# Side-chain swaps in a minibinder for an HPt domain

The target is an HPt domain-containing protein from Bacteroidota. All structures here are computed, and each verdict on binding is a prediction from a modeled interface, not a measurement.

Target sequence: MTRITDLTFLKTFTGDNSDKMKKYMNMFIQHCPGQLDLMNNHLQSQNYDALRATAHALKPQITYMGIKQGEDLIKGIEHRAGNKEEVEKLPVLLNEFSDICRKAIEELRQEAS

Starting binder, 68 residues: MSIFKALSDGFDKALDAVKKILKEALKKAGFSEEEQKKIVDEVEQIALQYFMTLNLKIAAELKKLKKQ

Co-folded model of the target and the binder:
């Protein structure tokens, strides 16, 4: 199975410093689940502006951890929430994004341990 | 030394200085050690997120110059 994460950006931006890389990995591991919960709550409340904002704020971390499969999903969520287009597709997109993030977190826990 | 390693080292030093100043200000304001840690950690989280965005933008601009 192909890896979900790609640490190339993280290595480049930290100067390949193991302790700094682990700091960013742990920040994602600890931060992402709460953001996924917020996105789900915003979707259930039909608060599309808050959903867009939460998705937008998470994008740099998705890119930093090299979660390429998540990049298109999070952009799709941000776009649809922001423009209120095809909102019926948001639950599926968010479920797929959440699954990718959970797999990424599992990989990162192994890398950071 | 790469540009990003230099930026990372400089950012760490600047952030450490800001964290020390913030923690002292919170202590003077009467916040508990637990509250000080929580607030300083939250500020650090925010700063790191902005620094990640900055690095991604710098990397994108450098990549464009390489293709010329």
């Amino acid at each position: 199975m192909t890896r979900i994460t790609d640490l190339t950006f993280l290595k480049t931006f930290t100067g390949d410093n193991s302790d700094k890389m682990k700091k960013y990995m742990n920040m994602f591991i600890q931060h992402c689940p709460g953001q996924l919960d917020l996105m789900n709550n915003h979707l259930q409340s039909q608060n599309y502006d808050a959903l867009r904002a939460t998705a937008h704020a998470l994008k740099p971390q998705i890119t930093y951890m090299g979660i390429k499969q998540g990049e298109d999903l999070i952009k799709g969520i941000e776009h649809r929430a922001g423009n209120k287009e095809e909102v019926e597709k948001l639950p599926v997109l968010l479920n797929e994004f959440s699954d990718i993030c959970r797999k990424a977190i599992e990989e990162l826990r192994q890398e950071a341990s | 030394m790469s540009i990003f390693k230099a930026l990372s080292d400089g950012f760490d030093k600047a952030l450490d200085a800001v964290k020390k100043i913030l923690k002292e200000a919170l202590k003077k304001a009467g916040f508990s050690e637990e509250e000080q840690k929580k607030i300083v950690d939250e500020v650090e989280q925010i700063a790191l997120q902005y620094f990640m965005t900055l690095n991604l933008k710098i990397a994108a601009e450098l990549k464009k110059l390489k293709k010329q």

The binder meets a mostly helical surface with two helices. On its first, F4 rests on target T12 and F13, K5 touches target G15, and S8, D9 and D12 make polar contacts with target K20.

On its second, E44 pairs with target K23, while Q45 lies against target M27 and hydrogen-bonds to H31. Binder L48, M52, N55, L56 and A59 cover a largely nonpolar stretch that includes target F9, F13, Y24, M27 and Y64. This design is the current lead at the outset.

## Step 1: E to H at position 44

Swapping E to H at position 44 scores below the current lead. The glutamate forms a salt bridge with target K23, whereas histidine finds no lasting partner. Losing the negative charge beside that lysine is the likely cost, and E44 stays.

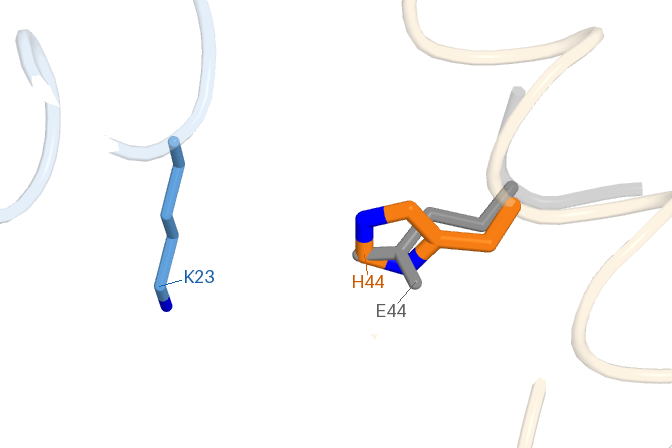
E to H at position 44 near target K23, with the old side chain gray, the new one orange and target residues blue. Only one of the repeated predictions is pictured each time, with dashes for its possible hydrogen bonds; the text goes by what most predictions agree on, which may be fewer bonds.

## Step 2: Q to T at position 49

With Q to T at position 49, the design scores level with the current lead. Glutamine only grazes target Q61, and threonine brushes M27 and Q61 just as lightly. Neither appears to contribute much, so Q49 remains.

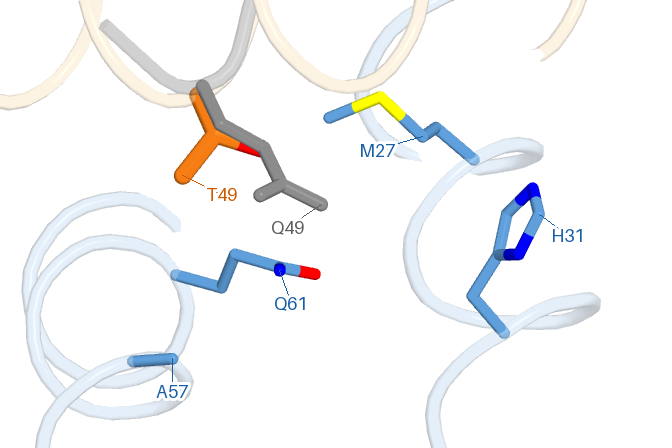
Q to T at position 49, with target M27, H31, A57 and Q61.

## Step 3: E to R at position 44, L to Y at position 56

Together, E to R at position 44 and L to Y at position 56 score far below the current lead. No reliable bound arrangement emerges. Arginine would put a positive charge beside target K23, and tyrosine may crowd the site leucine fills among target F9, F13, P60, T63 and Y64. Both are discarded.

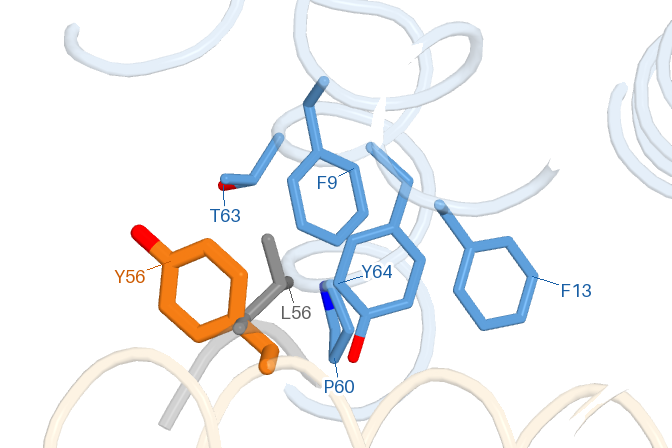
L to Y at position 56, with target F9, F13, P60, T63 and Y64.

## Step 4: E to D at position 44, L to Q at position 56

The pairing of E to D at position 44 and L to Q at position 56 scores far below the current lead. Its placement on the target is uncertain. Aspartate keeps the charge but has less reach toward target K23, while glutamine brings a polar amide to leucine's greasy site. Either could be responsible, and neither is kept.

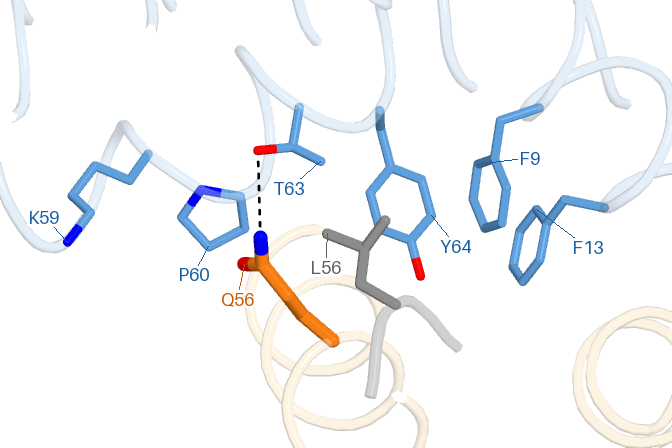
L to Q at position 56, with target F9, F13, K59, P60, T63 and Y64.

## Step 5: M to H at position 52, L to D at position 56

Changing M to H at position 52 and L to D at position 56 scores far below the current lead, which stands. The complex cannot be modeled with confidence. Binder M52 normally lies among target Y24, M27, Q61 and Y64, a helical turn from L56. Making both polar probably undermines the hydrophobic center, especially as burying aspartate's charge is costly.

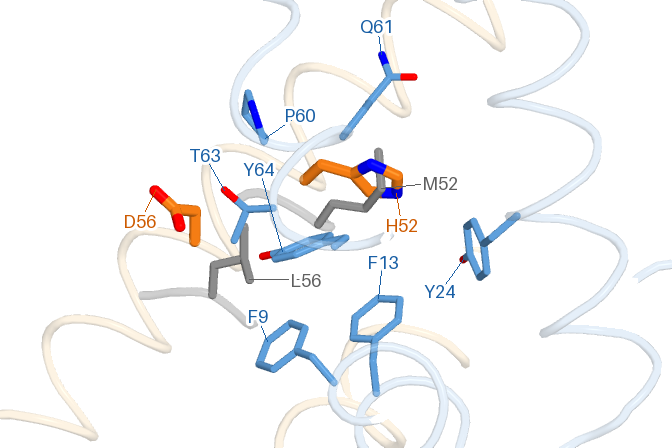
M to H at position 52 and L to D at position 56, with target F9, F13, Y24, P60, Q61, T63 and Y64.

## Step 6: F to Y at position 4, L to A at position 56

A variant with F to Y at position 4 and L to A at position 56 scores far below the current lead. It has no dependable docking geometry and is set aside. Tyrosine adds a hydroxyl to the ring that meets target T12 and F13, and alanine would leave much of leucine's site empty. Their effects cannot be separated.

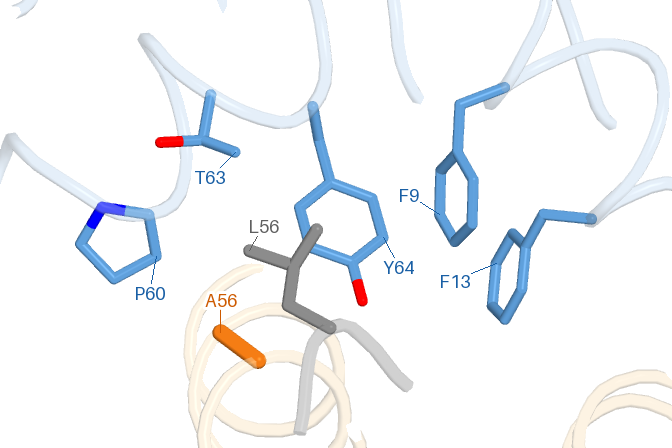
L to A at position 56, with target F9, F13, P60, T63 and Y64.

## Step 7: Q to Y at position 45

Swapping Q to Y at position 45 scores above the current lead. Glutamine's hydrogen bond to target H31 gives way to a ring that lies against both M27 and H31, with a new hydrogen bond to target Q61. Binder Q49 also gains a hydrogen bond to the backbone of target A57. Tyrosine seems to suit this partly polar patch by offering both a broad face and a hydroxyl, and Y45 joins the current lead.

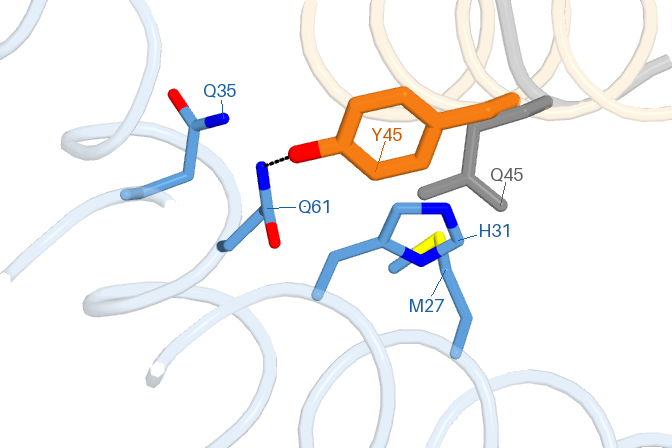
Q to Y at position 45, with target M27, H31, Q35 and Q61.

## Step 8: F to Y at position 4, M to P at position 52

Combining F to Y at position 4 with M to P at position 52 scores far below the current lead. The binder finds no convincing seat. Proline would remove methionine's reach toward target Y24 and Y64 and may kink the second helix, although the tyrosine near target F13 could also contribute. Neither carries forward.

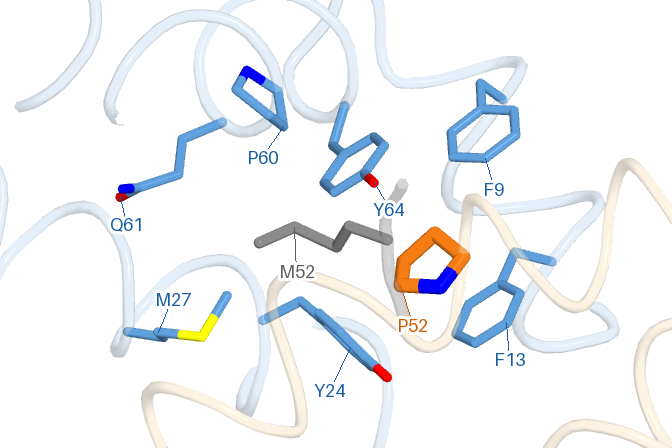
M to P at position 52, with target F9, F13, Y24, M27, P60, Q61 and Y64.

## Step 9: F to M at position 4, L to N at position 15

With F to M at position 4 and L to N at position 15, the binder scores far below the current lead. No trustworthy complex results. Methionine removes the ring beside target T12 and F13. Binder L15 hardly reaches target K23, so any harm from asparagine may come through a less stable helix. Both swaps are dropped.

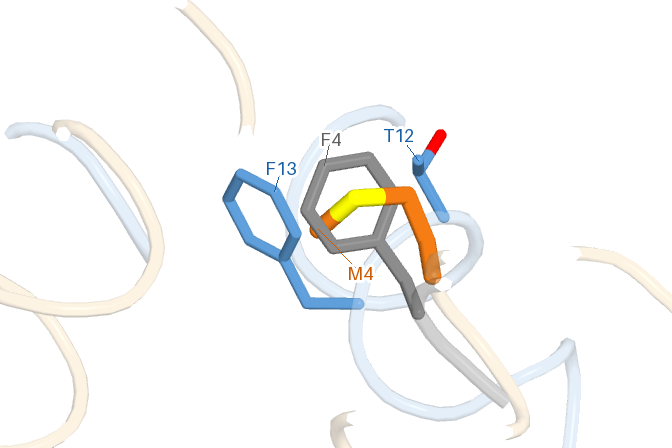
F to M at position 4, with the variant laid onto the earlier design's pose beside target T12 and F13.

## Step 10: Y to W at position 45, M to F at position 52

The swaps Y to W at position 45 and M to F at position 52 score on a par with the current lead. Tryptophan spreads over target M27, F28, H31, Q35, L58 and Q61 but lacks tyrosine's hydrogen bond. Phenylalanine trades target M27 for P60, and binder Q49 now touches target A57 without bonding to its backbone. Gains and losses may cancel, and Y45 and M52 stay.

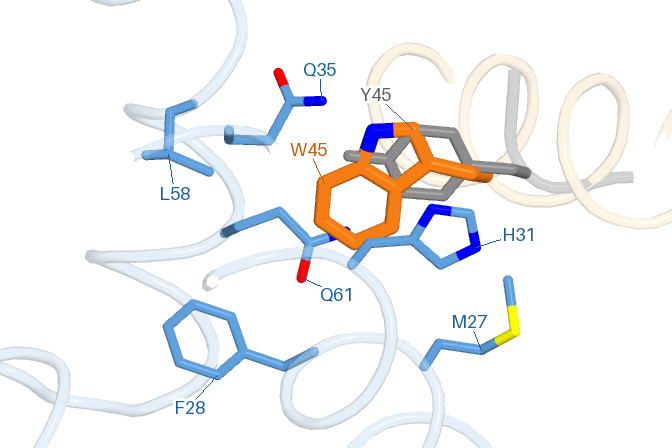
Y to W at position 45, with target M27, F28, H31, Q35, L58 and Q61.

## Step 11: F to V at position 4, Y to F at position 45

Changing F to V at position 4 and Y to F at position 45 scores far below the current lead, which is retained. How this variant would sit is unresolved. Valine offers target T12 and F13 less surface, and phenylalanine has no hydroxyl for target Q61, so two parts of the interface may weaken at once.

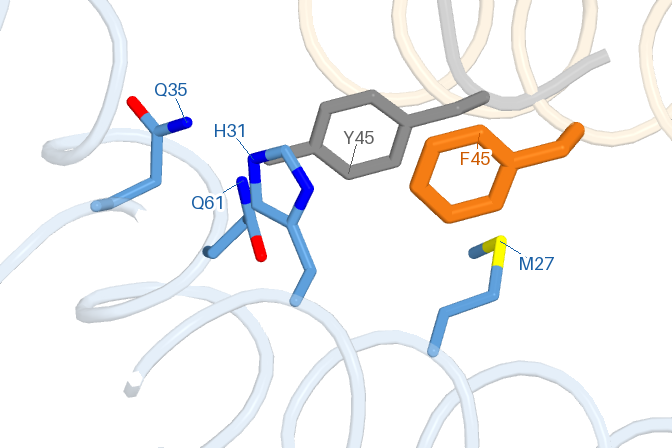
Y to F at position 45, with target M27, H31, Q35 and Q61.

## Step 12: Y to L at position 45, Q to L at position 49

Together, Y to L at position 45 and Q to L at position 49 score below the current lead. Binder L45 still touches target M27 and H31, and L49 settles against M27 and Q61, but the hydrogen bonds to target Q61 and A57 disappear. Nonpolar contact apparently does not make up for them, and the pair is dropped.

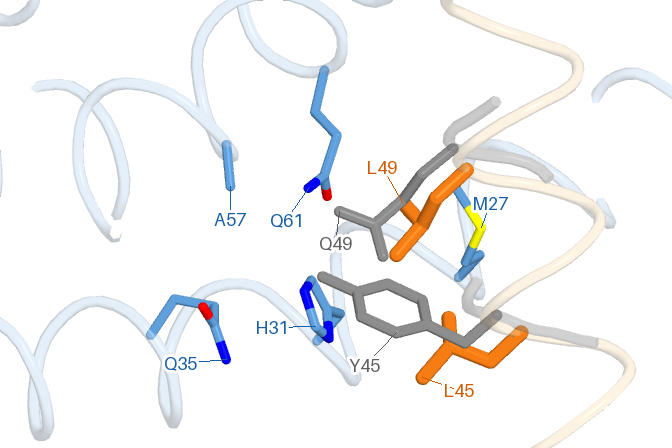
Y to L at position 45 and Q to L at position 49, with target M27, H31, Q35, A57 and Q61.

## Step 13: Y to F at position 45, L to V at position 56

A design carrying Y to F at position 45 and L to V at position 56 scores far below the current lead. Phenylalanine keeps target M27 and H31 but cannot hydrogen-bond to Q61, and binder Q49 moves its own bond from target A57 to Q61. Valine retains target F13, T63 and Y64 but loses F9 and P60. Both losses plausibly matter, and neither swap is kept.

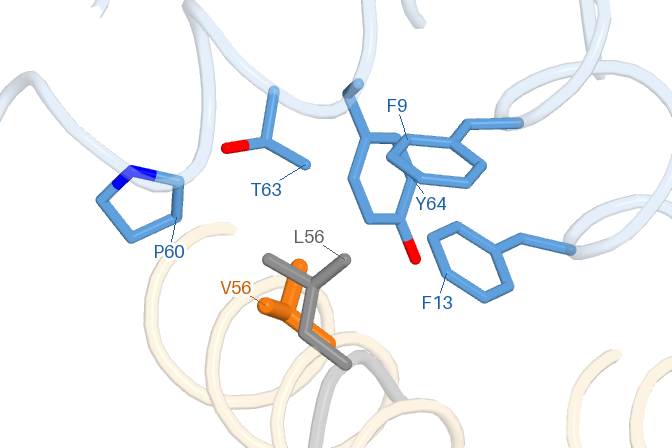
L to V at position 56, with target F9, F13, P60, T63 and Y64.

## Step 14: Q to R at position 49, T to V at position 53

Swapping Q to R at position 49 and T to V at position 53 scores about even with the current lead. Arginine leans on target Q61 in place of glutamine's bond to the A57 backbone. Valine sits against target P60, which threonine only skims. A hydrogen bond is traded for packing with no evident benefit, so the current lead is unchanged.

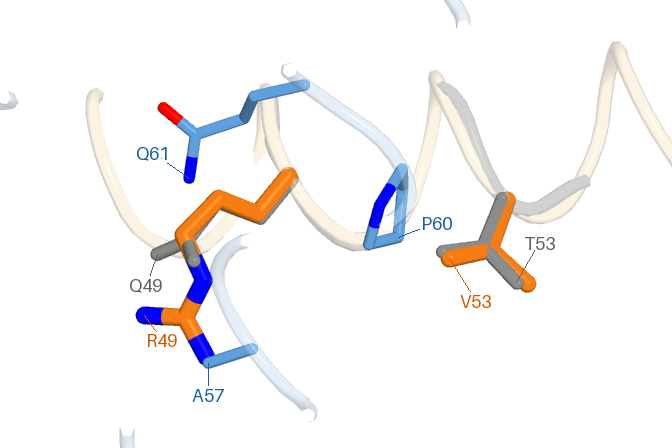
Q to R at position 49 and T to V at position 53, with target A57, P60 and Q61.

## Step 15: D to N at position 9, N to T at position 55

With D to N at position 9 and N to T at position 55, the design scores below the current lead. The salt bridge from position 9 to target K20 becomes a hydrogen bond, while threonine preserves asparagine's contact with target F13 and bond to Y64. Elsewhere, binder D12 gains a salt bridge to target K23 and binder F4 loses target T12. The missing charge is a plausible cause, though not isolated, and both swaps are discarded.

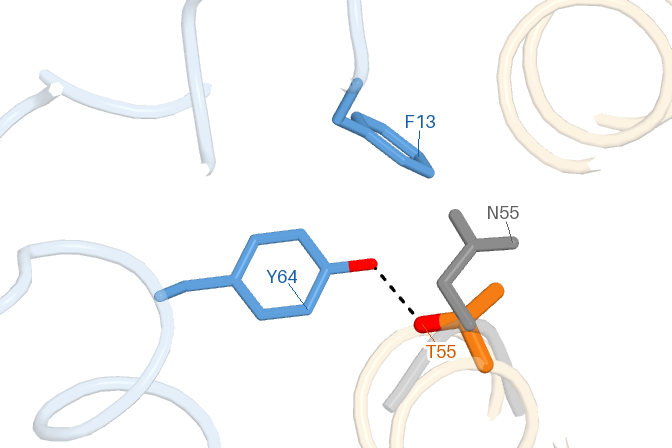
N to T at position 55, with target F13 and Y64.

## Step 16: L to V at position 56

Alone, L to V at position 56 scores below the current lead, so L56 stays. The shorter side chain again misses target F9 and P60, and binder Q49 loses its bond to target A57. Being hydrophobic seems insufficient without leucine's reach. The drop is smaller than in step 13, suggesting that removing the Y45 hydroxyl carries its own cost.

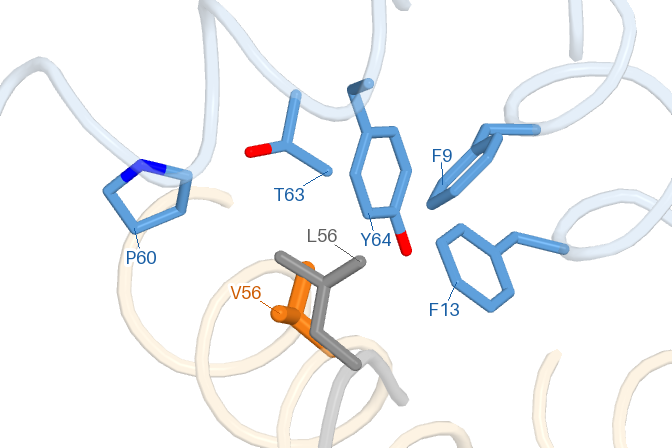
L to V at position 56, with target F9, F13, P60, T63 and Y64.

## Step 17: E to L at position 61

Changing E to L at position 61 scores much the same as the current lead. Neither side chain makes persistent contact with the target, which probably explains why removing a charge matters so little. Binder E61 remains.

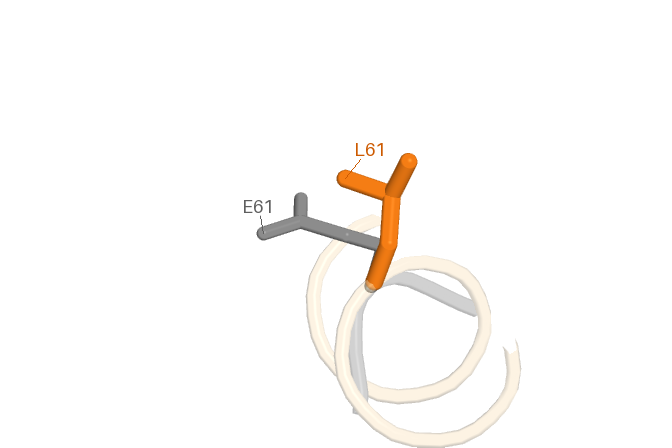
E to L at position 61, with no target residue close enough to be drawn.

## Step 18: L to M at position 48, Q to S at position 49

The combination of L to M at position 48 and Q to S at position 49 scores above the current lead. Methionine keeps leucine's contacts with target Y24 and M27 and extends to K23. Serine gives up the bond to target A57 and only brushes Q61. The longer, flexible methionine may fit this surface more closely, but neither swap is tested alone. Both enter the current lead.

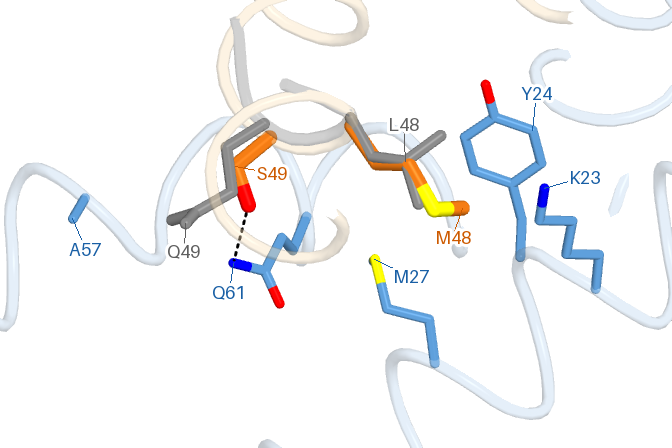
L to M at position 48 and Q to S at position 49, with target K23, Y24, M27, A57 and Q61.

## Step 19: I to K at position 46, A to Y at position 59

Together, I to K at position 46 and A to Y at position 59 score above the current lead. Position 46 has no stable target contact before or after. At position 59, alanine touches only target F13, while tyrosine reaches F9 as well. Extending the aromatic cluster is a reasonable explanation, although an indirect effect of the lysine cannot be excluded. Both are carried forward.

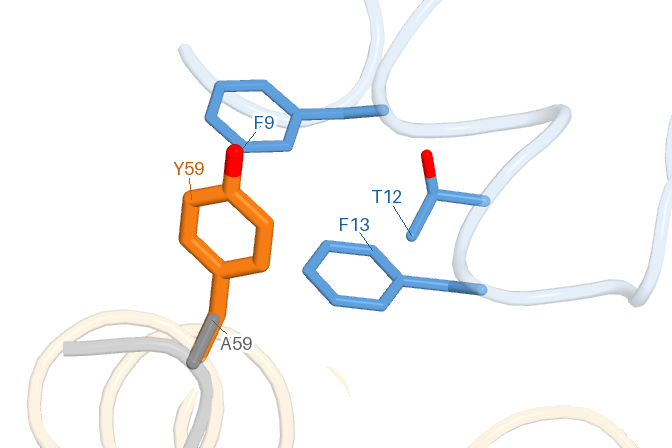
A to Y at position 59, with target F9, T12 and F13.

## The resulting design

The best design comes from step 19 and carries Y45, K46, M48, S49 and Y59. It scores far above the start, with a confidently predicted interface in which binder S49 now hydrogen-bonds to target Q61.

Final sequence: MSIFKALSDGFDKALDAVKKILKEALKKAGFSEEEQKKIVDEVEYKAMSYFMTLNLKIYAELKKLKKQ

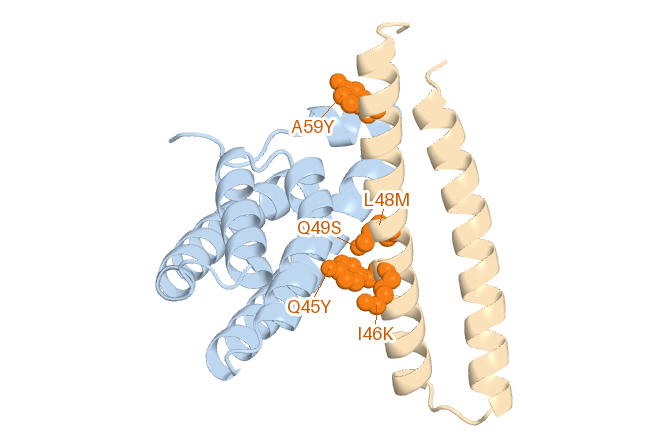
The whole final complex, with the target pale blue, the binder pale orange and side chains that differ from the start as orange spheres.

## What this target wants from a binder

The predictions favor a hydrophobic ridge along the binder's second helix. Leucine at position 56 fills the site among target F9, F13, P60, T63 and Y64, and methionines at 48 and 52 cover target Y24 and M27. Binder F4 and Y59 add rings beside target F13, while N55 hydrogen-bonds to target Y64. Position 45 is best served by a large aromatic, with tyrosine supplying both packing on target M27 and H31 and a bond to Q61.

They also favor acidic residues facing the target's lysines, with binder E44 at K23 and binder D9 and D12 at K20. Binder positions 49 and 61 appear more tolerant.

The predictions argue against shortening L56, removing the charge at 44, or replacing Y45 with phenylalanine. Polar or bulky residues at 56, histidine or proline at 52, and replacements for F4 also look best avoided, though that evidence comes only from paired swaps.